Researcher: The target is 50S ribosomal protein L6 from Neoehrlichia: MSRIGSMPIIIPQNISVELLENNVTVSSSKGSSSFILNYGIECKIQDGKLFLINNKKLAKSKAMWGTYRSCINNLIQGYSQGFCAELEVKGVGYKVENYNDKSLLVSVGYSHGIIYSVPDDIDVKCVKSTQILINGISKERVSMLASEICSLRKYNVYKGKGIFIKGKVMRRKEINKKK

The starting nanobody, numbered sequentially along its chain, is: EVQLVESGGGLVQPGGSLRLSCAASGRTSSIQFMAWFRQAPGQEREFVAGIRPGSTILLYADSVRGRFTNSRDNSKNTLYLQMNSLRAEDTAVYYCAALRDSDIGRAFEPEFYDYWGQGTLVTVSS

A model of the two together, with the target as the first chain:
């Protein structure tokens, strides 16, 4: 009996999950995504919880069991609470400002300040002149944008200047629970 | 090998608008940045605006903030620069350029760009 993939996933009330044979669709008012379960792994929903069931005893199905659970959980969390990344800007004279509703003004030591336009589906804002918060539905897109903003001036440990990611991309309301 | 061809330059009155185009052809899959630079007589080339192909992220120099808009048509490999509220100090030859290096710091510096167009003249005069 496998244990890891058997952990239920709680479905928030604002999330709809539809099952059609081996096709799982997660949707909300924000959109929908679907994917296909293979390797003999089945899905069922009971009492607002999603269960992944591994009826096969193959090595492939055990490996994919945890992967499928991770993928579904990320979809549910993205369409429910979303994902967040936090960036810090360090250095004398380095700052970041909100320029308009979809742009940042970034001053990080180049001959020009940079007006950084962001995609419509991601929310980016400056909390202080030194802190950037990135929020979105897709963990991958939030992470990609965070890395790209950091690349405007990669953090230089020797000078103590640049932009870096504080920790990792997390669910928006998640307190750090990894020890 | 990449070829860049600019068009859309001309004479315009202060406060007017122009739209520049840069058509890219050849082995464009290696390009990490496309940008507009400009050079007024007696001046060094200066960065105006840039874009990373395949990204929704656009970069602008302070001197054109709020007046110029950079965009790209991926299906045609064409870079556009919409220039509004033009001023006499915007008079220059505008160059389209392409950079293979992924370092954003190098995207601001003309000496790192691998490919250049021939330039298109923009004159802002009453």
């Amino acid at each position: 009996m496998s244990r890891i993939g058997s952990m239920p996933i709680i479905i928030p009330q604002n999330i709809s999950v539809e099952l059609l044979e081996n096709n799982v669709t997660v949707s909300s008012s924000k959109g929908s995504s679907s994917f296909i379960l293979n390797y003999g792994i089945e899905c069922k929903i009971q009492d607002g919880k999603l269960f992944l069931i591994n009826n096969k005893k193959l090595a492939k199905s055990k490996a994919m069991w945890g992967t499928y659970r991770s993928c579904i959980n990320n979809l549910i969390q993205g369409y429910s609470q979303g994902f967040c990344a936090e960036l810090e800007v360090k250095g004398v004279g380095y700052k970041v400002e909100n320029y308009n509703d979809k742009s940042l003004l970034v001053s990080v030591g180049y001959s020009h300040g940079i007006i950084y336009s962001v995609p419509d589906d991601i929310d980016v804002k400056c909390v202080k002149s030194t802190q950037i918060l990135i929020n979105g539905i897709s963990k991958e897109r939030v992470s990609m944008l965070a890395s790209e903003i950091c690349s405007l001036r990669k953090y230089n440990v020797y000078k103590g200047k640049g932009i870096f990611i504080k920790g990792k991309v997390m669910r928006r309301k998640e307190i750090n629970k990894k020890k | 090998e990449v070829q860049l061809v600019e068009s859309g330059g001309g004479l315009v009155q202060p406060g007017g608008s122009l739209r520049l185009s840069c058509a890219a052809s050849g082995r464009t899959s290696s390009i990490q940045f496309m940008a507009w630079f400009r050079q007024a007589p007696g001046q060094e080339r200066e960065f105006v605006a840039g874009i990373r192909p395949g990204s929704t992220i656009l970069l602008y120099a302070d001197s054109v903030r709020g007046r110029f808009t950079n965009s790209r048509d991926n299906s045609k490999n064409t870079l556009y620069l919409q220039m509004n509220s033009l001023r006499a100090e915007d008079t220059a030859v505008y160059y389209c350029a392409a950079l293979r290096d992924s370092d954003i710091g190098r995207a601001f510096e003309p000496e790192f760009y691998d490919y250049w167009g021939q330039g298109t003249l923009v004159t802002v005069s009453s």

Modeller: All structures and binding changes here are computed predictions, not measurements.

Researcher: In the binder's CDR2, L58 grazes target I115, Y116 and S117, and L59 rests against target I114. What do L58F and L59P do?

Modeller: Predicted binding is weaker, and no reliable pose emerges. Proline may distort the backbone beside the target's strand, though the two edits cannot be separated.

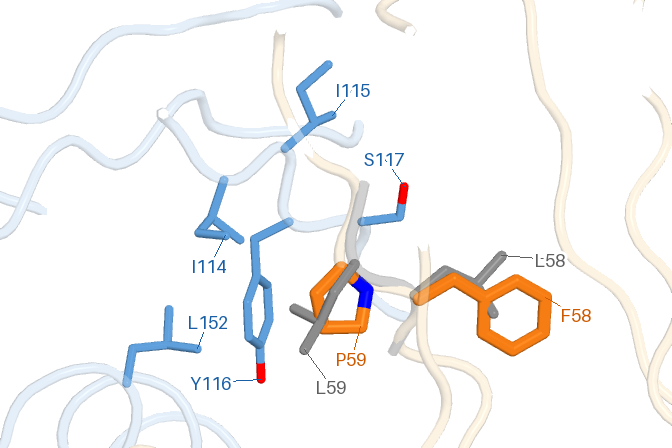
L58F and L59P near target I114 to S117, with old side chains gray, new ones orange and target residues blue. These views use one predicted model apiece and draw its polar contacts as dashes; the description keeps to bonds found in a majority of the models.

Researcher: Binder I57 touches target Y116 and E148, while I104 in CDR3 meets the target's helix at S151 and L152. What about I57L with I104Y?

Modeller: The pair is predicted to be harmless. Both keep their partners, and Y104 adds a hydrogen bond to target E148, while binder A61 loses target H112. The start remains the reference.

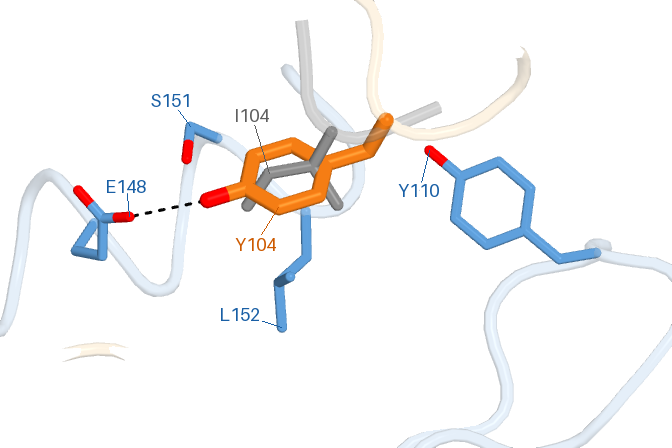
I104Y beside target E148, S151 and L152.

Researcher: And L58I with F108L? Binder L58 has only glancing contacts, but F108 in CDR3 lies against target Y110 and I114.

Modeller: Predicted binding hardly changes. L108 keeps both partners, I58 bonds backbone to backbone with target S117, and binder R52 gains a salt bridge to target E148. Extra contacts need not improve a design.

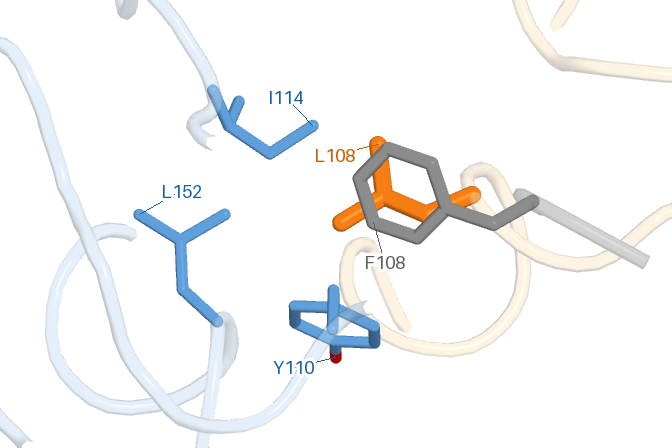
F108L beside target Y110 and I114.

Researcher: Binder S55 brushes target E148, and L59 covers target I114. How do S55A and L59R fare?

Modeller: They underperform badly in silico, without a dependable pose. One plausible cause is that arginine brings a charge where leucine meets a hydrophobic side chain.

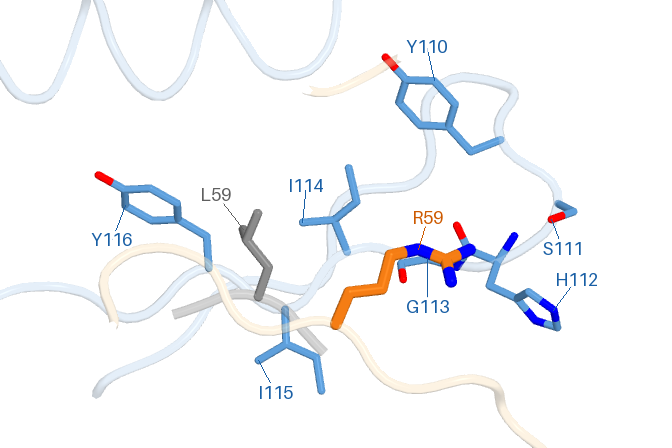
L59R near target Y110 to Y116.

Researcher: What of R52I and F108W? Binder R52 has no steady partner, while F108 touches target Y110 and I114.

Modeller: This variant is level with the reference in silico. I52 stays uninvolved, and W108 keeps both partners and reaches target H112, suggesting room for a larger ring in this setting.

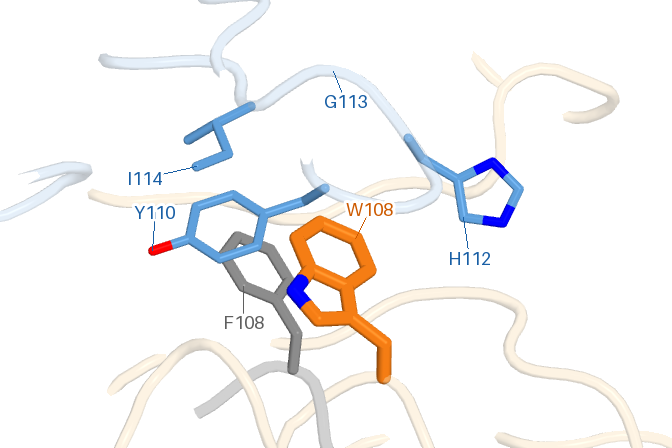
F108W beside target Y110, H112 and I114.

Researcher: How about S55D, at the fringe of target E148, with I104L, against target S151 and L152?

Modeller: They are predicted to be harmless, and neither is kept. D55 has no steady contact, perhaps repelled by target E148, while L104 adds E148 to the old partners.

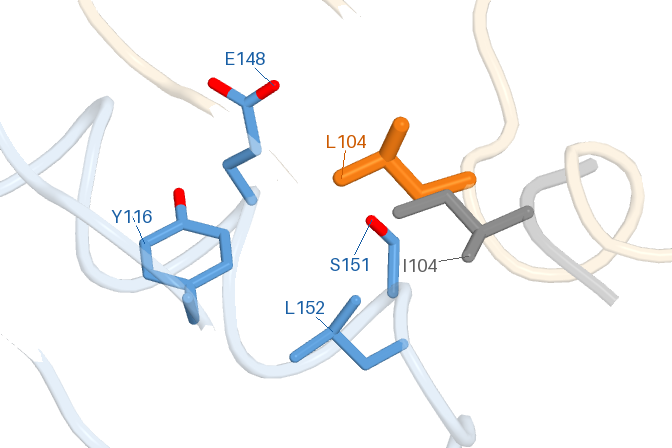
I104L beside target E148, S151 and L152.

Researcher: At those same two positions facing the target's helix, what do S55H and I104V give?

Modeller: Predicted binding is stronger, and this becomes the reference. H55 only skims target S117, V104 contacts target Y110, I114 and L152, and binder T56 gains a hydrogen bond to target E148. The smaller valine may let the loops settle better, but either edit could be responsible.

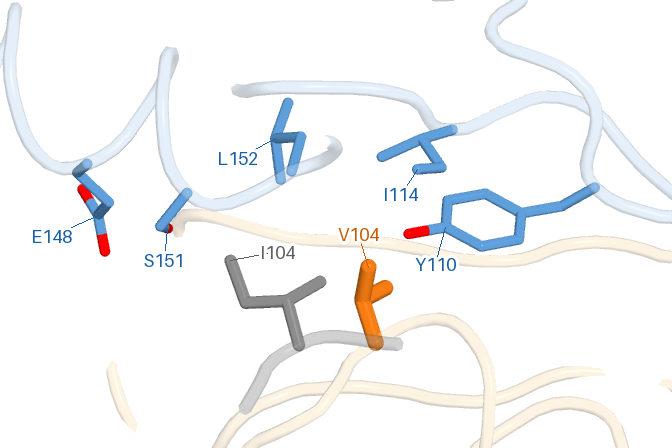
I104V among target Y110, I114 and L152.

Researcher: Binder L58 now lies on target I115, with a hydrogen bond between their backbones, and F108 meets target Y110 and H112. What follows from L58K and F108V?

Modeller: Predicted binding is far weaker. The pose shifts, K58 bonds to the target's S117 backbone instead, and V108 retains only target Y110. Binder T56 loses target Y116 and S117. Reduced hydrophobic coverage at the edited sites may be the cost.

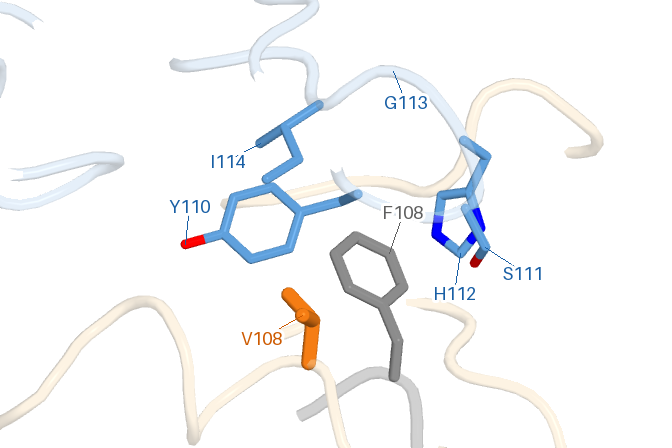
F108V near target Y110 and H112.

Researcher: Binder I57 sits against target Y116 and L152. What if I57Y accompanies F108L, which replaces the ring on target Y110 and H112?

Modeller: That underperforms in silico. Y57 touches target Y116, P119 and E148, and L108 trades target H112 for I114. In the shifted pose, binder T56 loses its bonds to target S117 and E148, so the bulky tyrosine may displace CDR2.

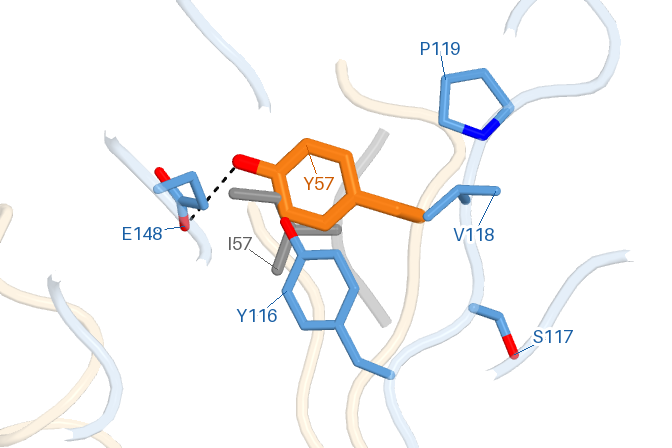
I57Y near target Y116, P119 and E148, with the old binder laid onto the new pose.

Researcher: In CDR3, D103 and G105 only graze target Y110. What about D103Y and G105S?

Modeller: They are predicted to be very harmful. Y103 finds no steady partner, S105 touches target Y110, and binder V104 loses target L152. These contacts hardly explain so large a drop; the loop's shape may depend on the glycine or aspartate.

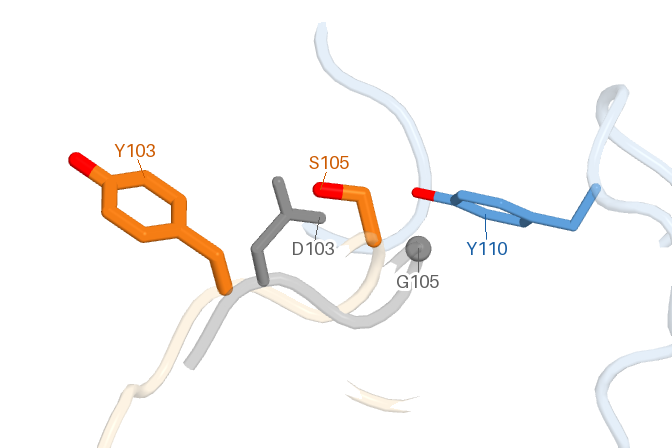
D103Y and G105S near target Y110.

Researcher: Suppose I57Y comes with F108W, changing the side chains on target Y116 and L152 and on target Y110 and H112, respectively?

Modeller: Predicted binding is much weaker, with no trustworthy pose. Tryptophan is tolerated in an earlier variant and both Y57 variants lose, so suspicion falls on the tyrosine, although it is never tested alone.

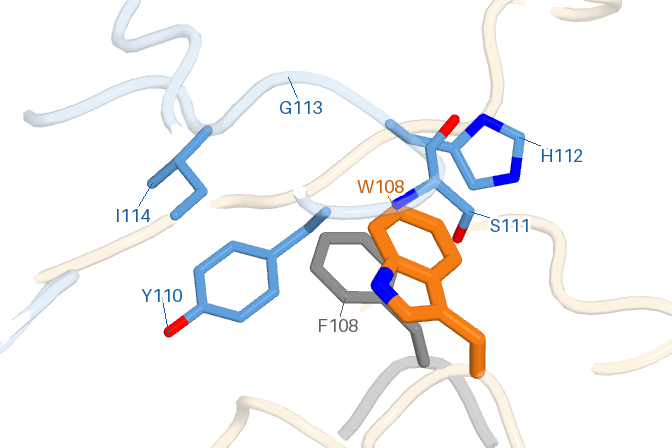
F108W near target Y110 to I114, with the variant laid onto the earlier design's pose.

Researcher: And I57L with L58I, where binder I57 meets target Y116 and L152, and L58 holds target I115?

Modeller: The pair is predicted to be harmless, and the reference stands. L57 touches target Y116 and E148, and I58 pairs with target S117. As the pose shifts, binder T56 loses its hydrogen bonds, but binder Y60 gains a backbone bond to target I115, which may compensate.

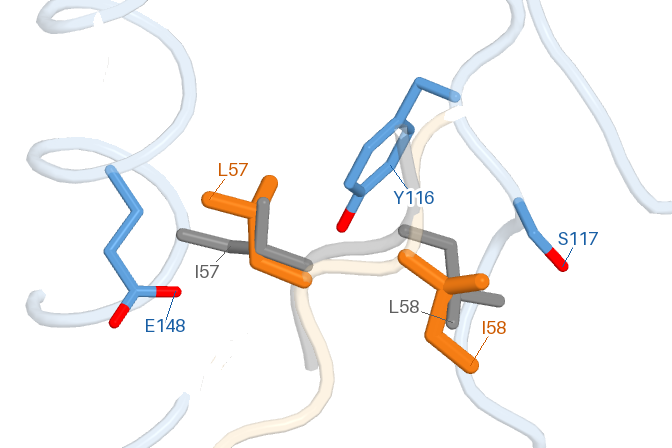
I57L and L58I near target Y116, S117 and E148, with the old binder laid onto the new pose.

Researcher: What happens with L59P and F108L, given that binder L59 covers target I114 and F108 meets target Y110 and H112?

Modeller: The variant underperforms severely in silico. P59 scarcely reaches the target's strand, L108 touches target Y110 and I114, and binder L58 loses its packing against target I115. Proline, which restricts the backbone and lacks an amide hydrogen, is the likelier cause, since F108L is tolerated alongside L58I.

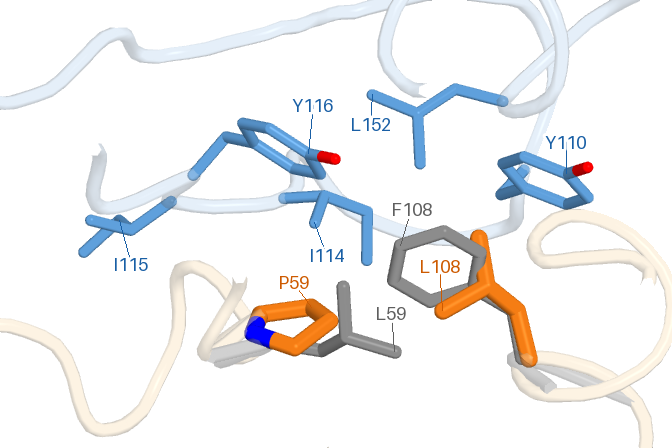
L59P and F108L near target Y110 and I114 to Y116, with the old binder laid onto the new pose.

Researcher: Binder R52 forms a salt bridge with target E148 in this reference. Binder T56 touches target Y116 and hydrogen bonds to E148 and the S117 backbone. What do R52K and T56I do?

Modeller: They are predicted to be harmful. K52 loses the bridge, and I56 makes only a backbone hydrogen bond to target Y116. Isoleucine lacks threonine's hydroxyl, so the loss of polar partners for target E148 probably contributes.

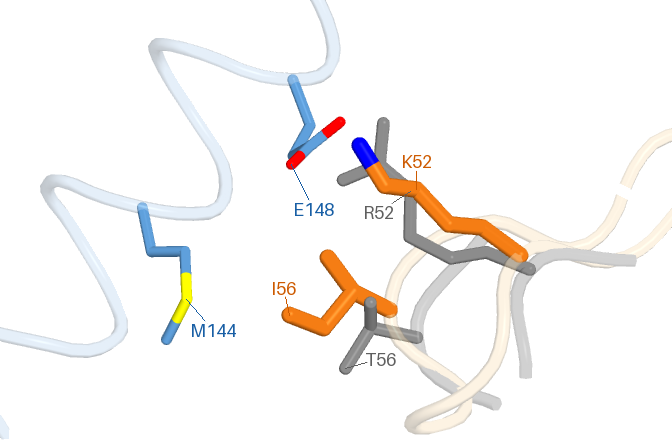
R52K and T56I near target M144 and E148, with the old binder laid onto the new pose.

Researcher: How about H55T and T56N? Binder H55 skims target S117, while T56 engages target Y116, S117 and E148.

Modeller: This outperforms the reference in silico, and both edits are kept. T55 rests against target E148. N56 hydrogen bonds to target Y116 and E148, keeps the S117 backbone bond and reaches P119, although binder V104 loses target L152. Asparagine's amide can both donate and accept hydrogen bonds, which may suit this site, but T55 could also contribute.

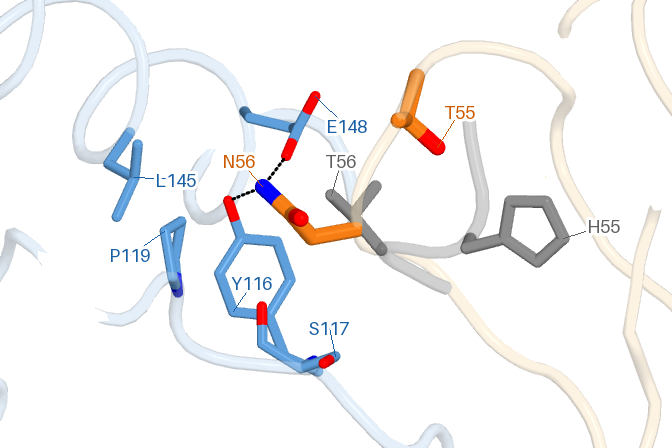
H55T and T56N among target Y116, S117, P119 and E148.

Researcher: Which design is best overall?

Modeller: The one carrying S55T, T56N and I104V, with a confidently modelled interface and far stronger predicted binding than the start: EVQLVESGGGLVQPGGSLRLSCAASGRTSSIQFMAWFRQAPGQEREFVAGIRPGTNILLYADSVRGRFTNSRDNSKNTLYLQMNSLRAEDTAVYYCAALRDSDVGRAFEPEFYDYWGQGTLVTVSS

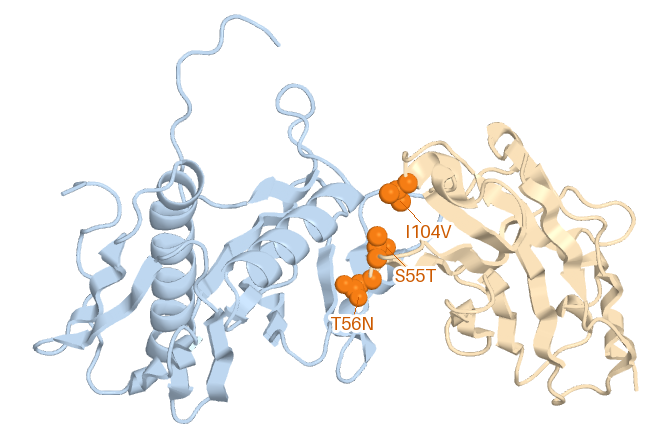
The final complex, with the target pale blue, the binder pale orange and side chains that differ from the start as orange spheres.

Researcher: What does this target want from a binder?

Modeller: The predictions favor a CDR2 lying along the target's I114 to S117 strand. That means compact polar residues at binder 55 and 56, ideally threonine and asparagine, facing target E148, followed by isoleucine or leucine at 57 and 58 and leucine at 59.

The binder's framework extends the interface, with Y60 and R65 on target I115, and A61 and D62 on target H112. In CDR3, the favored design places valine at 104 and phenylalanine at 108 against target Y110, though both positions tolerate some alternatives.

The predictions disfavor proline or arginine at binder 59, tyrosine at 57, and the pairs L58K with F108V, R52K with T56I, and D103Y with G105S. Because every variant carries two edits, preferences at single positions remain inferences.